The starting design is a 67-residue, three-helix minibinder aimed at an archaeal VapC family toxin from a type II toxin-antitoxin system. All structures and outcomes here are computed, and none has been tested experimentally.

Target sequence (possibly one domain of the protein): MSEREPSKDFIDSSVFLGSLFDKDEKCFKYLDDLGYSGENIGFVSNLVFGEVLSNLVRREQIDEYLRIDLFKTLATLIDDALFQERLKNLKIEKEDLKRAKEIIEEIGHINDPADALLLAIAVNNNCNKFITIDKEIHEAKKRLSKRYKIVVESP

Starting binder: SRRRGIIDLIRRAAKDLERLVKQLKDTDDDDDEKLAEKLQQMVEVLLYLISTDDNDDVVEFLYDIIY

Structure prediction before any mutation:
């Protein structure tokens, strides 16, 4: 008798940014629900944190009150999810750099090295899904699934 | 959320990305250099967030998380 394991969902920076800046209710709801039902467990890396926080700090079209409020919201969400083990932070390894180069060379549509590295981390850690709203990554969905068995999905 | 948890997360992220920058700079690959530059910019932001500035709005925000 087999038991169903939760889906391992690697979460792209675009999902956090969509939730914070674009009032994307699907991104917000996905993150709010993450890991509670036993259907999934979330994965990120320090690169995701770097991208999200850099965007938050450098975004010019928000005032400092909003910037601080968004940082507090993000920090609370991530800290609670990590503490409750609904989200796991993956270490970036040398093998991930090798895989990222393979992805750029073989997959097509993945031209940003940072995106390639995130995908590489997800693949090397056996994530089932790569959750993103990035259209360029979605264009690579079939090739990524065929080559690596990872499913690109929207929140 | 706890100030200690978030500051530790940011510090660990900065350290990890710095390690990657060093690894990437040891090559003559243009793609590696572009990624290293992007990561270095992220490192600078992360270190800014954890730096001490008693009157900075960011520092006040991080300080409030502790309470």

The binder's first two helices do most of the touching. Its I6, L9, I10, V45, L46 and L49 cover a greasy target surface that includes F49, L53, V57 and F71, while helix 3 reaches target I68 and F71. Around the edges, binder R2 pairs with target D79, binder D29 and D32 with target K101, and binder K38 with target D112.

Each variant is built on the running best and compared with it. Changes always refer to binder residues.

## Position 1

Problem: Would the S1->H variant be preferred over the starting design for engaging the target?

Solution: Yes, it is predicted to bind better, and it becomes the running best. Serine at the tip of the binder's opening loop has no steady partner, whereas histidine packs on target F83. Ring-against-ring packing probably explains the gain, which comes even though binder I6 loses touch with target D79.

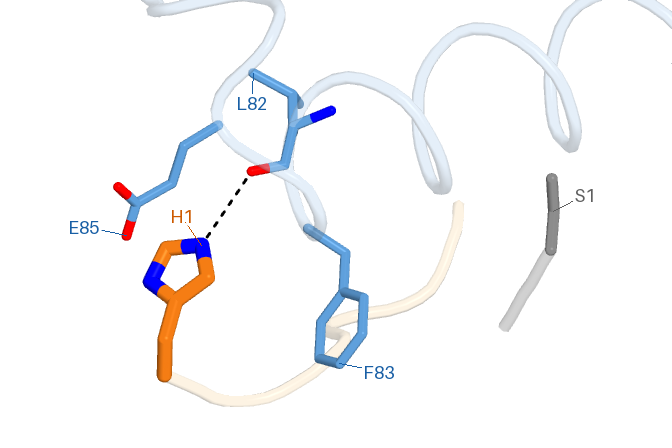
S1->H near target L82, F83 and E85, with the old binder laid onto the new pose; close-ups show the old side chain gray, the new one orange and target residues blue. Only one of the repeated predictions is pictured each time, with dashes for its possible hydrogen bonds; only those that persist from model to model count as bonds in the text.

## Positions 10, 13 and 49

Problem: Will I10->V + A13->G + L49->F let the binder engage the target more strongly?

Solution: No, far less strongly in the prediction, which finds no reliable placement. In the running best, I10 rests on target L53 and F71, A13 meets target N46, and L49 grazes target L53. Trimming the helix 1 residues could leave gaps, glycine could weaken that helix, and phenylalanine could crowd helix 2. Their effects cannot be separated.

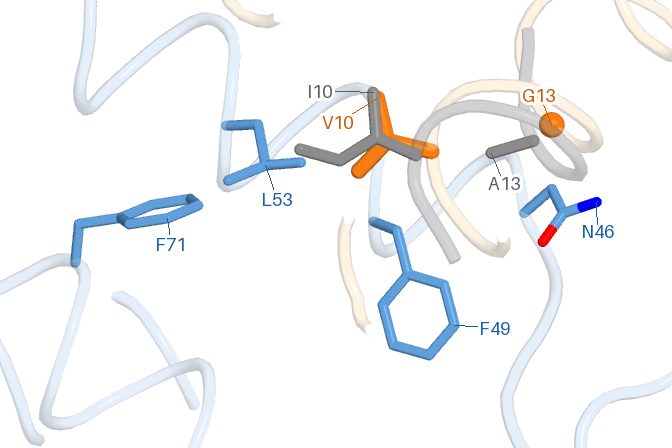
I10->V and A13->G beside target N46, F49, L53 and F71.

## Position 1 again

Problem: Would H1->D hurt how this binder sticks to the target?

Solution: Yes, it's predicted to hurt badly, leaving the binder without a dependable pose. Aspartate gives up the ring that packs on target F83. It also brings negative charge toward a stretch carrying target D79, D80 and E85, so repulsion is a plausible contributor. H1 stays.

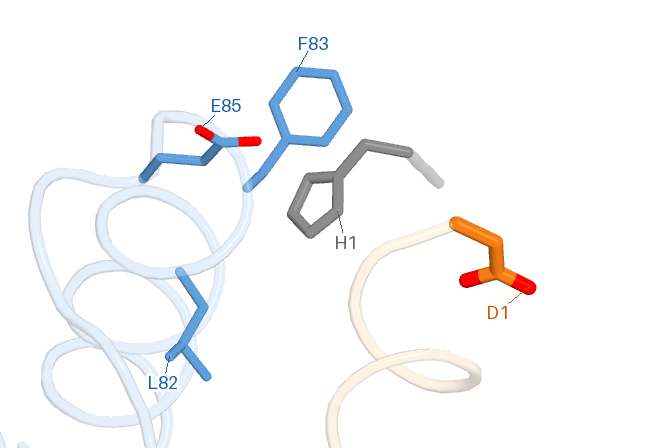
H1->D, laid onto the earlier design's pose, near target L82, F83 and E85.

## Positions 16 and 59

Problem: In the computational model, does D16->R + V59->Y tighten or loosen the complex with the target?

Solution: It loosens the modelled complex so much that the docking becomes uncertain, and neither change is kept. D16 on helix 1 hydrogen-bonds to target N46, and V59 on helix 3 packs against target I68 and K72. Arginine reverses the charge and both replacements add bulk, so either could be responsible.

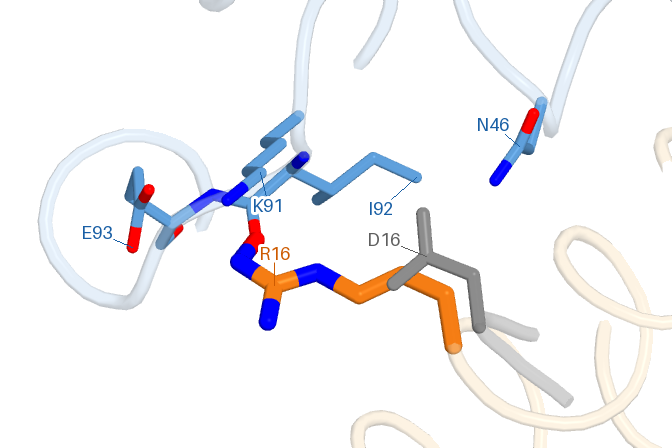
D16->R among target N46, K91, I92 and E93.

## Position 13

Problem: A13->I: keep or toss, binding-wise?

Solution: Toss; predicted binding worsens sharply, and no convincing pose remains. Alanine holds its lone methyl group against target N46. Since this change comes alone, it suggests that helix 1 lies too close to the target here to admit a larger, branched side chain.

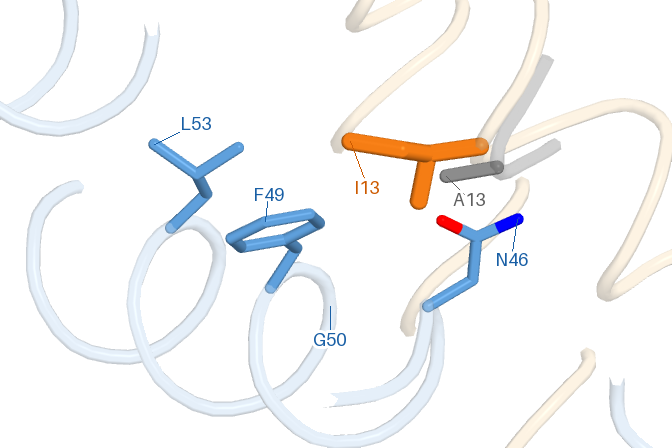
A13->I facing target N46, F49, G50 and L53.

## Positions 16, 55 and 66

Problem: Would you expect D16->E + N55->A + I66->F to destabilise the binder–target complex?

Solution: No, the complex is likely stabilised, and all three changes carry forward. Glutamate keeps the hydrogen bond to target N46 and, being longer, also packs on target I92 and bonds to its backbone. Binder R19 loses its own bond to that backbone, and binder L46 slips off target G50.

On helix 3, position 55 has no steady contact either way, and F66 gives up isoleucine's packing on target E64. That makes E16 the likeliest contributor, though it is not tested alone.

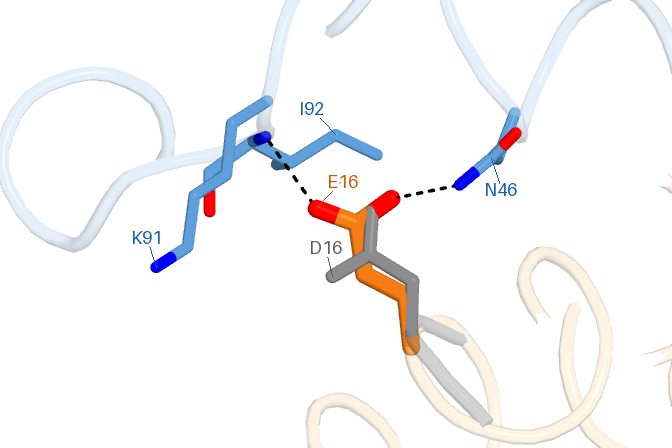
D16->E beside target N46, K91 and I92.

## Position 35

Problem: Would the L35->F variant be preferred over the running best for engaging the target?

Solution: No, the running best is predicted to bind far better, and the variant cannot be placed with confidence. L35 on helix 2 nestles against target P113 and A114. Phenylalanine is also hydrophobic, but its broad, rigid ring probably does not fit the space that leucine fills.

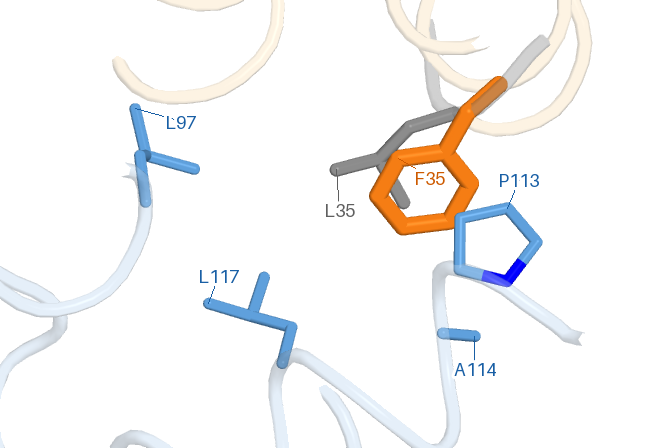
L35->F, laid onto the earlier design's pose, near target L97, P113, A114 and L117.

## Positions 38 and 64

Problem: Will K38->Q + D64->K let the binder engage the target more strongly?

Solution: Yes, more strongly according to the model, so this is the new running best. On helix 2, the salt bridge from K38 to target D112 becomes a neutral hydrogen bond. Nearby, binder D31 gains packing on target I104, and binder K34 on target P113, suggesting that the helix settles more closely. Position 64 has no steady contact before or after, but its charge reversal could still contribute.

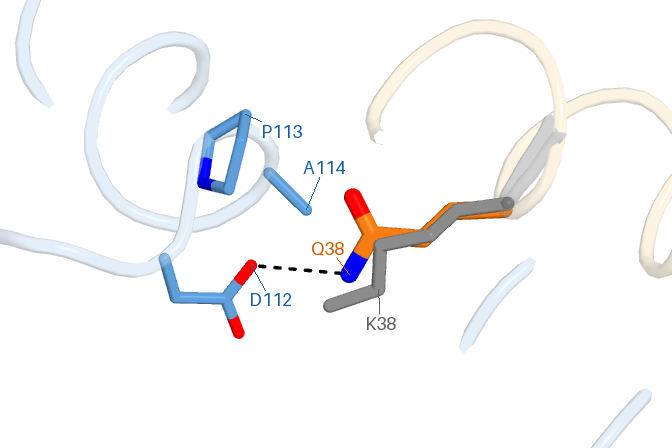
K38->Q next to target D112, P113 and A114.

## Position 63

Problem: Would Y63->Q hurt how this binder sticks to the target?

Solution: No, it likely has no real effect, and the running best stands. Y63 on helix 3 only brushes target I68, and glutamine makes no lasting contact. The ring seems to add little at this edge of the interface.

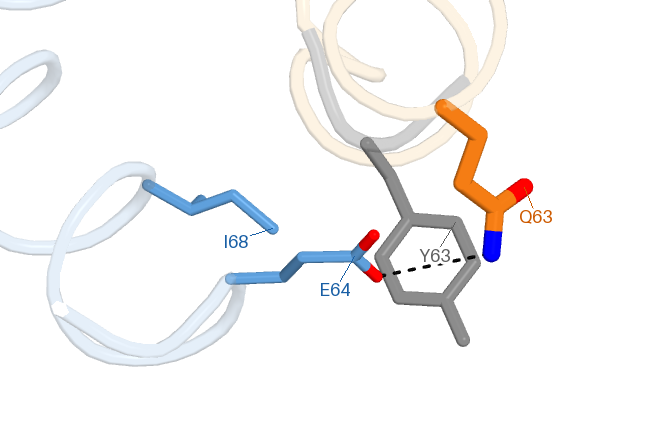
Y63->Q near target E64 and I68.

## Another residue at position 1

Problem: In the computational model, does H1->M tighten or loosen the complex with the target?

Solution: It loosens the modelled complex, so histidine stays. By now H1 touches target F83 only lightly. Methionine packs on target A75 instead, and binder L62 picks up target I68. These new contacts do not explain the decline, though histidine's polar ring may simply suit the acidic neighbourhood better than a greasy chain.

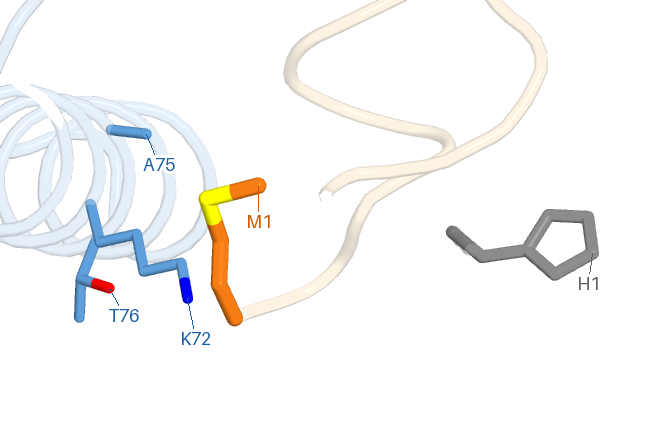
H1->M near target K72, A75 and T76, with the old binder laid onto the new pose.

## Positions 13, 19 and 20

Problem: A13->Q + R19->E + L20->F: keep or toss, binding-wise?

Solution: Toss; computed binding is far worse, with no trustworthy pose. All three sit on helix 1. In the running best, A13 touches target N46, R19 again bonds to the backbone of target I92, and L20 packs on that residue. Enlarging A13 echoes the isoleucine result, but the charge reversal and the bulky ring may also be costly.

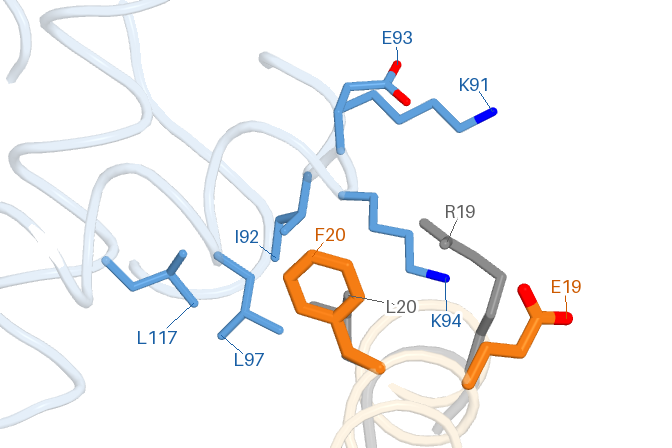
L20->F and R19->E near target K91, I92, E93, K94, L97 and L117.

## Positions 16 and 31

Problem: Would you expect E16->H + D31->N to destabilise the binder–target complex?

Solution: Yes, it is likely to be severely destabilised, with no clear docking left, so both changes are dropped. E16 links target N46 to the backbone of target I92, an arrangement that a shorter, stiffer histidine may not reproduce. Asparagine looks like a milder swap for D31, which rests on target I104, but neither change is isolated.

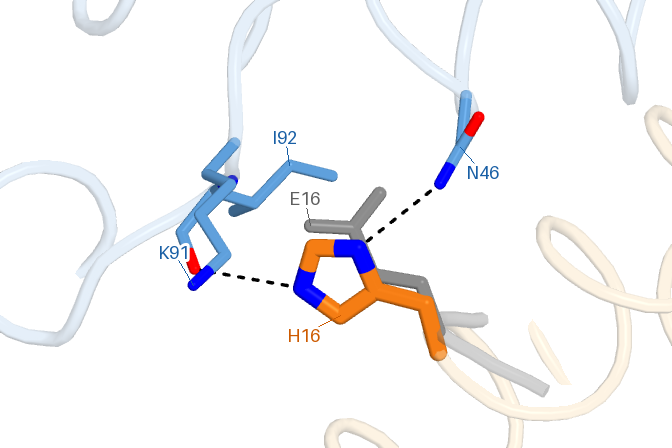
E16->H beside target N46, K91 and I92.

## Position 31

Problem: Would the D31->F variant be preferred over the running best for engaging the target?

Solution: Yes, it is predicted to bind better, and it takes over as the running best. Aspartate at the start of helix 2 packs only on target I104. Phenylalanine spreads across target A100, K101, I104 and P113, although binder L35 loses target A114. The ring probably helps by covering a largely nonpolar patch, including the carbon stem of that lysine.

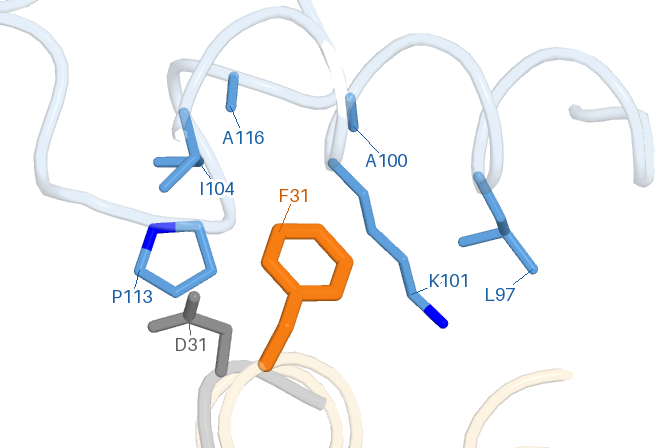
D31->F among target L97, A100, K101, I104, P113 and A116.

## Positions 41 and 46

Problem: Will Q41->E + L46->W let the binder engage the target more strongly?

Solution: No, less strongly in the prediction, and neither helix 2 change is kept. Position 41 retains its backbone-mediated hydrogen bond with target R58. Tryptophan keeps leucine's packing on target G50 and L53 and adds target F49. However, binder R3 loses packing on target D79 and F83, and binder G5 loses its bond to D79. The large ring may nudge the opening loop away, though glutamate's part is unknown.

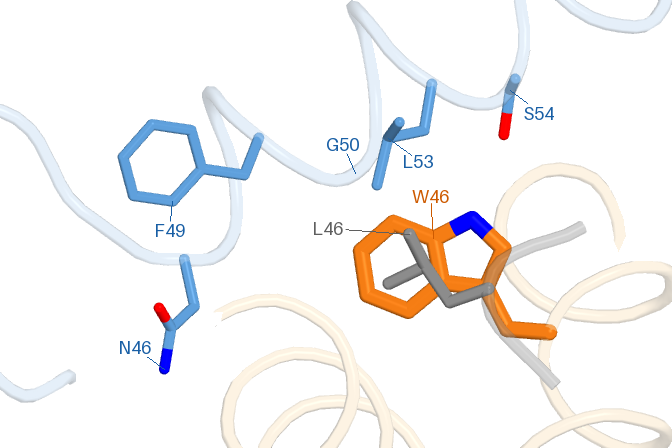
L46->W against target N46, F49, G50, L53 and S54.

## Positions 3, 16 and 41

Problem: Would R3->N + E16->L + Q41->W hurt how this binder sticks to the target?

Solution: Yes, it's predicted to hurt greatly, and the binder finds no assured position. Asparagine lacks the charge behind R3's salt bridges to target D79 and D80. Leucine cannot supply E16's side-chain hydrogen bonds to target N46 and I92, and tryptophan adds bulk near target R58. Any of these could matter, and all are discarded.

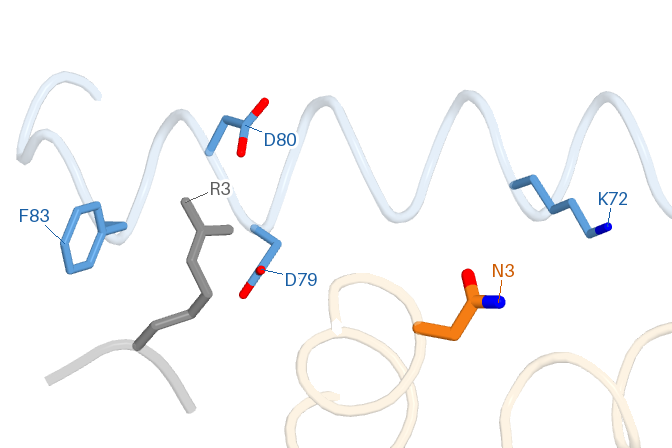
R3->N, laid onto the earlier design's pose, near target K72, D79, D80 and F83.

## Position 12

Problem: In the computational model, does R12->D tighten or loosen the complex with the target?

Solution: Neither; the modelled complex is about as stable, and R12 stays. Both side chains merely skim target N46 from helix 1, which may be why reversing the charge matters so little. Elsewhere, binder L62 gains target L56, while binder G5, I10 and V45 lose contact with target D79, F71 and R58, respectively.

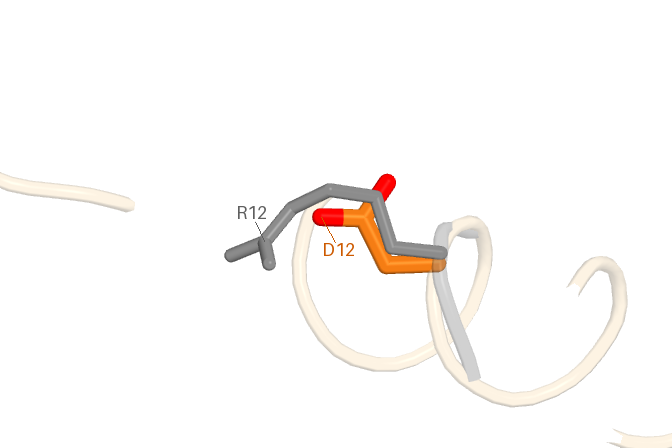
R12->D, with no target residue close enough to be drawn.

## Position 62

Problem: L62->I: keep or toss, binding-wise?

Solution: Either; predicted binding is essentially unaffected, so leucine remains. L62 on helix 3 only grazes target V57, whereas isoleucine packs on target R67 and F71. The extra contact brings no clear benefit, suggesting that either hydrophobic shape serves here.

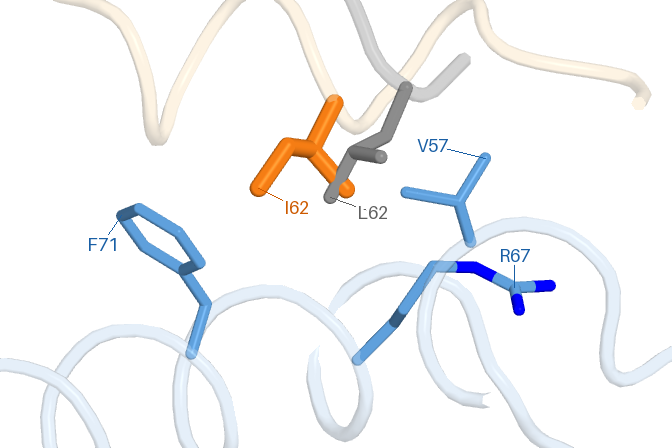
L62->I near target V57, R67 and F71.

## Positions 5 and 20

Problem: Would you expect G5->R + L20->V to destabilise the binder–target complex?

Solution: No, stability likely stays about the same, and the running best is unchanged. R5 replaces glycine's backbone bond to target D79 with a salt bridge. Binder R2 gains bridges to target D79 and D80 as binder R3 loses them, so the loop's arginines seem mostly to trade jobs. On helix 1, valine keeps leucine's contact with target I92 and adds target L97.

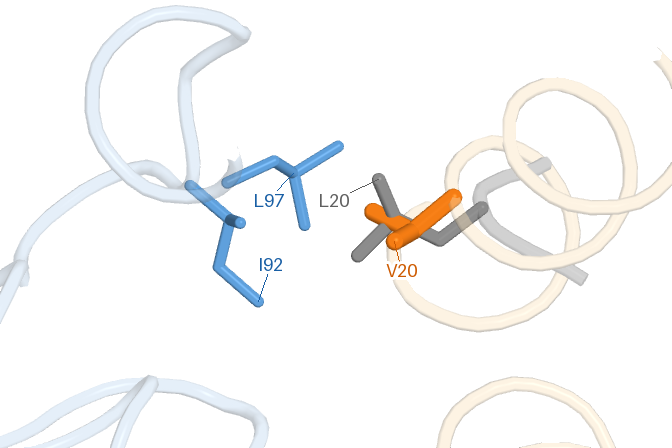
L20->V beside target I92 and L97.

## What this target wants

The overall best carries S1->H + D16->E + D31->F + K38->Q + N55->A + D64->K + I66->F. It is predicted to bind far better than the start, with a confidently modelled interface.

Final binder: HRRRGIIDLIRRAAKELERLVKQLKDTDDDFDEKLAEQLQQMVEVLLYLISTDDADDVVEFLYKIFY

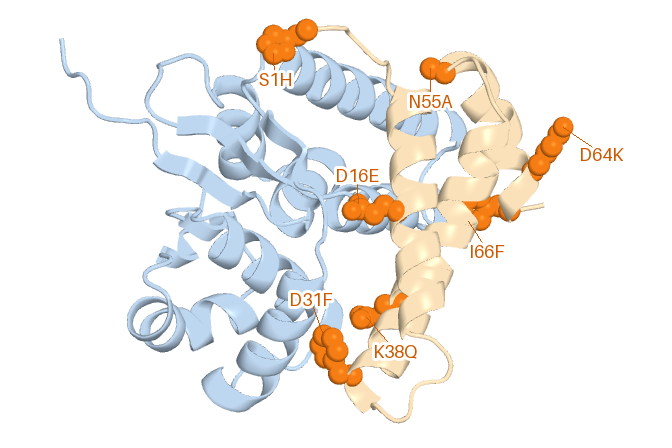
The whole final complex, with the target pale blue, the binder pale orange and side chains that differ from the start as orange spheres.

The predictions favor a snug hydrophobic centre, with binder I6, L9, I10, M42, V45, L46 and L49 covering the target surface around F49, G50, L53, V57 and F71. They favor alanine at binder position 13 and leucine at 35, where isoleucine and phenylalanine, respectively, are each enough to lose the pose. A large ring does suit position 31, over target A100, I104 and P113.

Around that centre, the favored design uses well-placed polar groups. Binder H1 ends up hydrogen-bonded to target E85, and R3 pairs with target D79 and D80. Binder E16 spans target N46 and the I92 backbone, Q38 bonds to target D112, and D29 and D32 pair with target K101. The support for E16 and Q38 comes from combined changes, so it is less direct than for H1 and F31.

Binder positions 12, 62 and 63 tolerate the swaps tried. The predictions argue against aspartate or methionine at position 1, extra bulk at 13 or 35, and, more tentatively, tryptophan at 46 or giving up the acid at 16.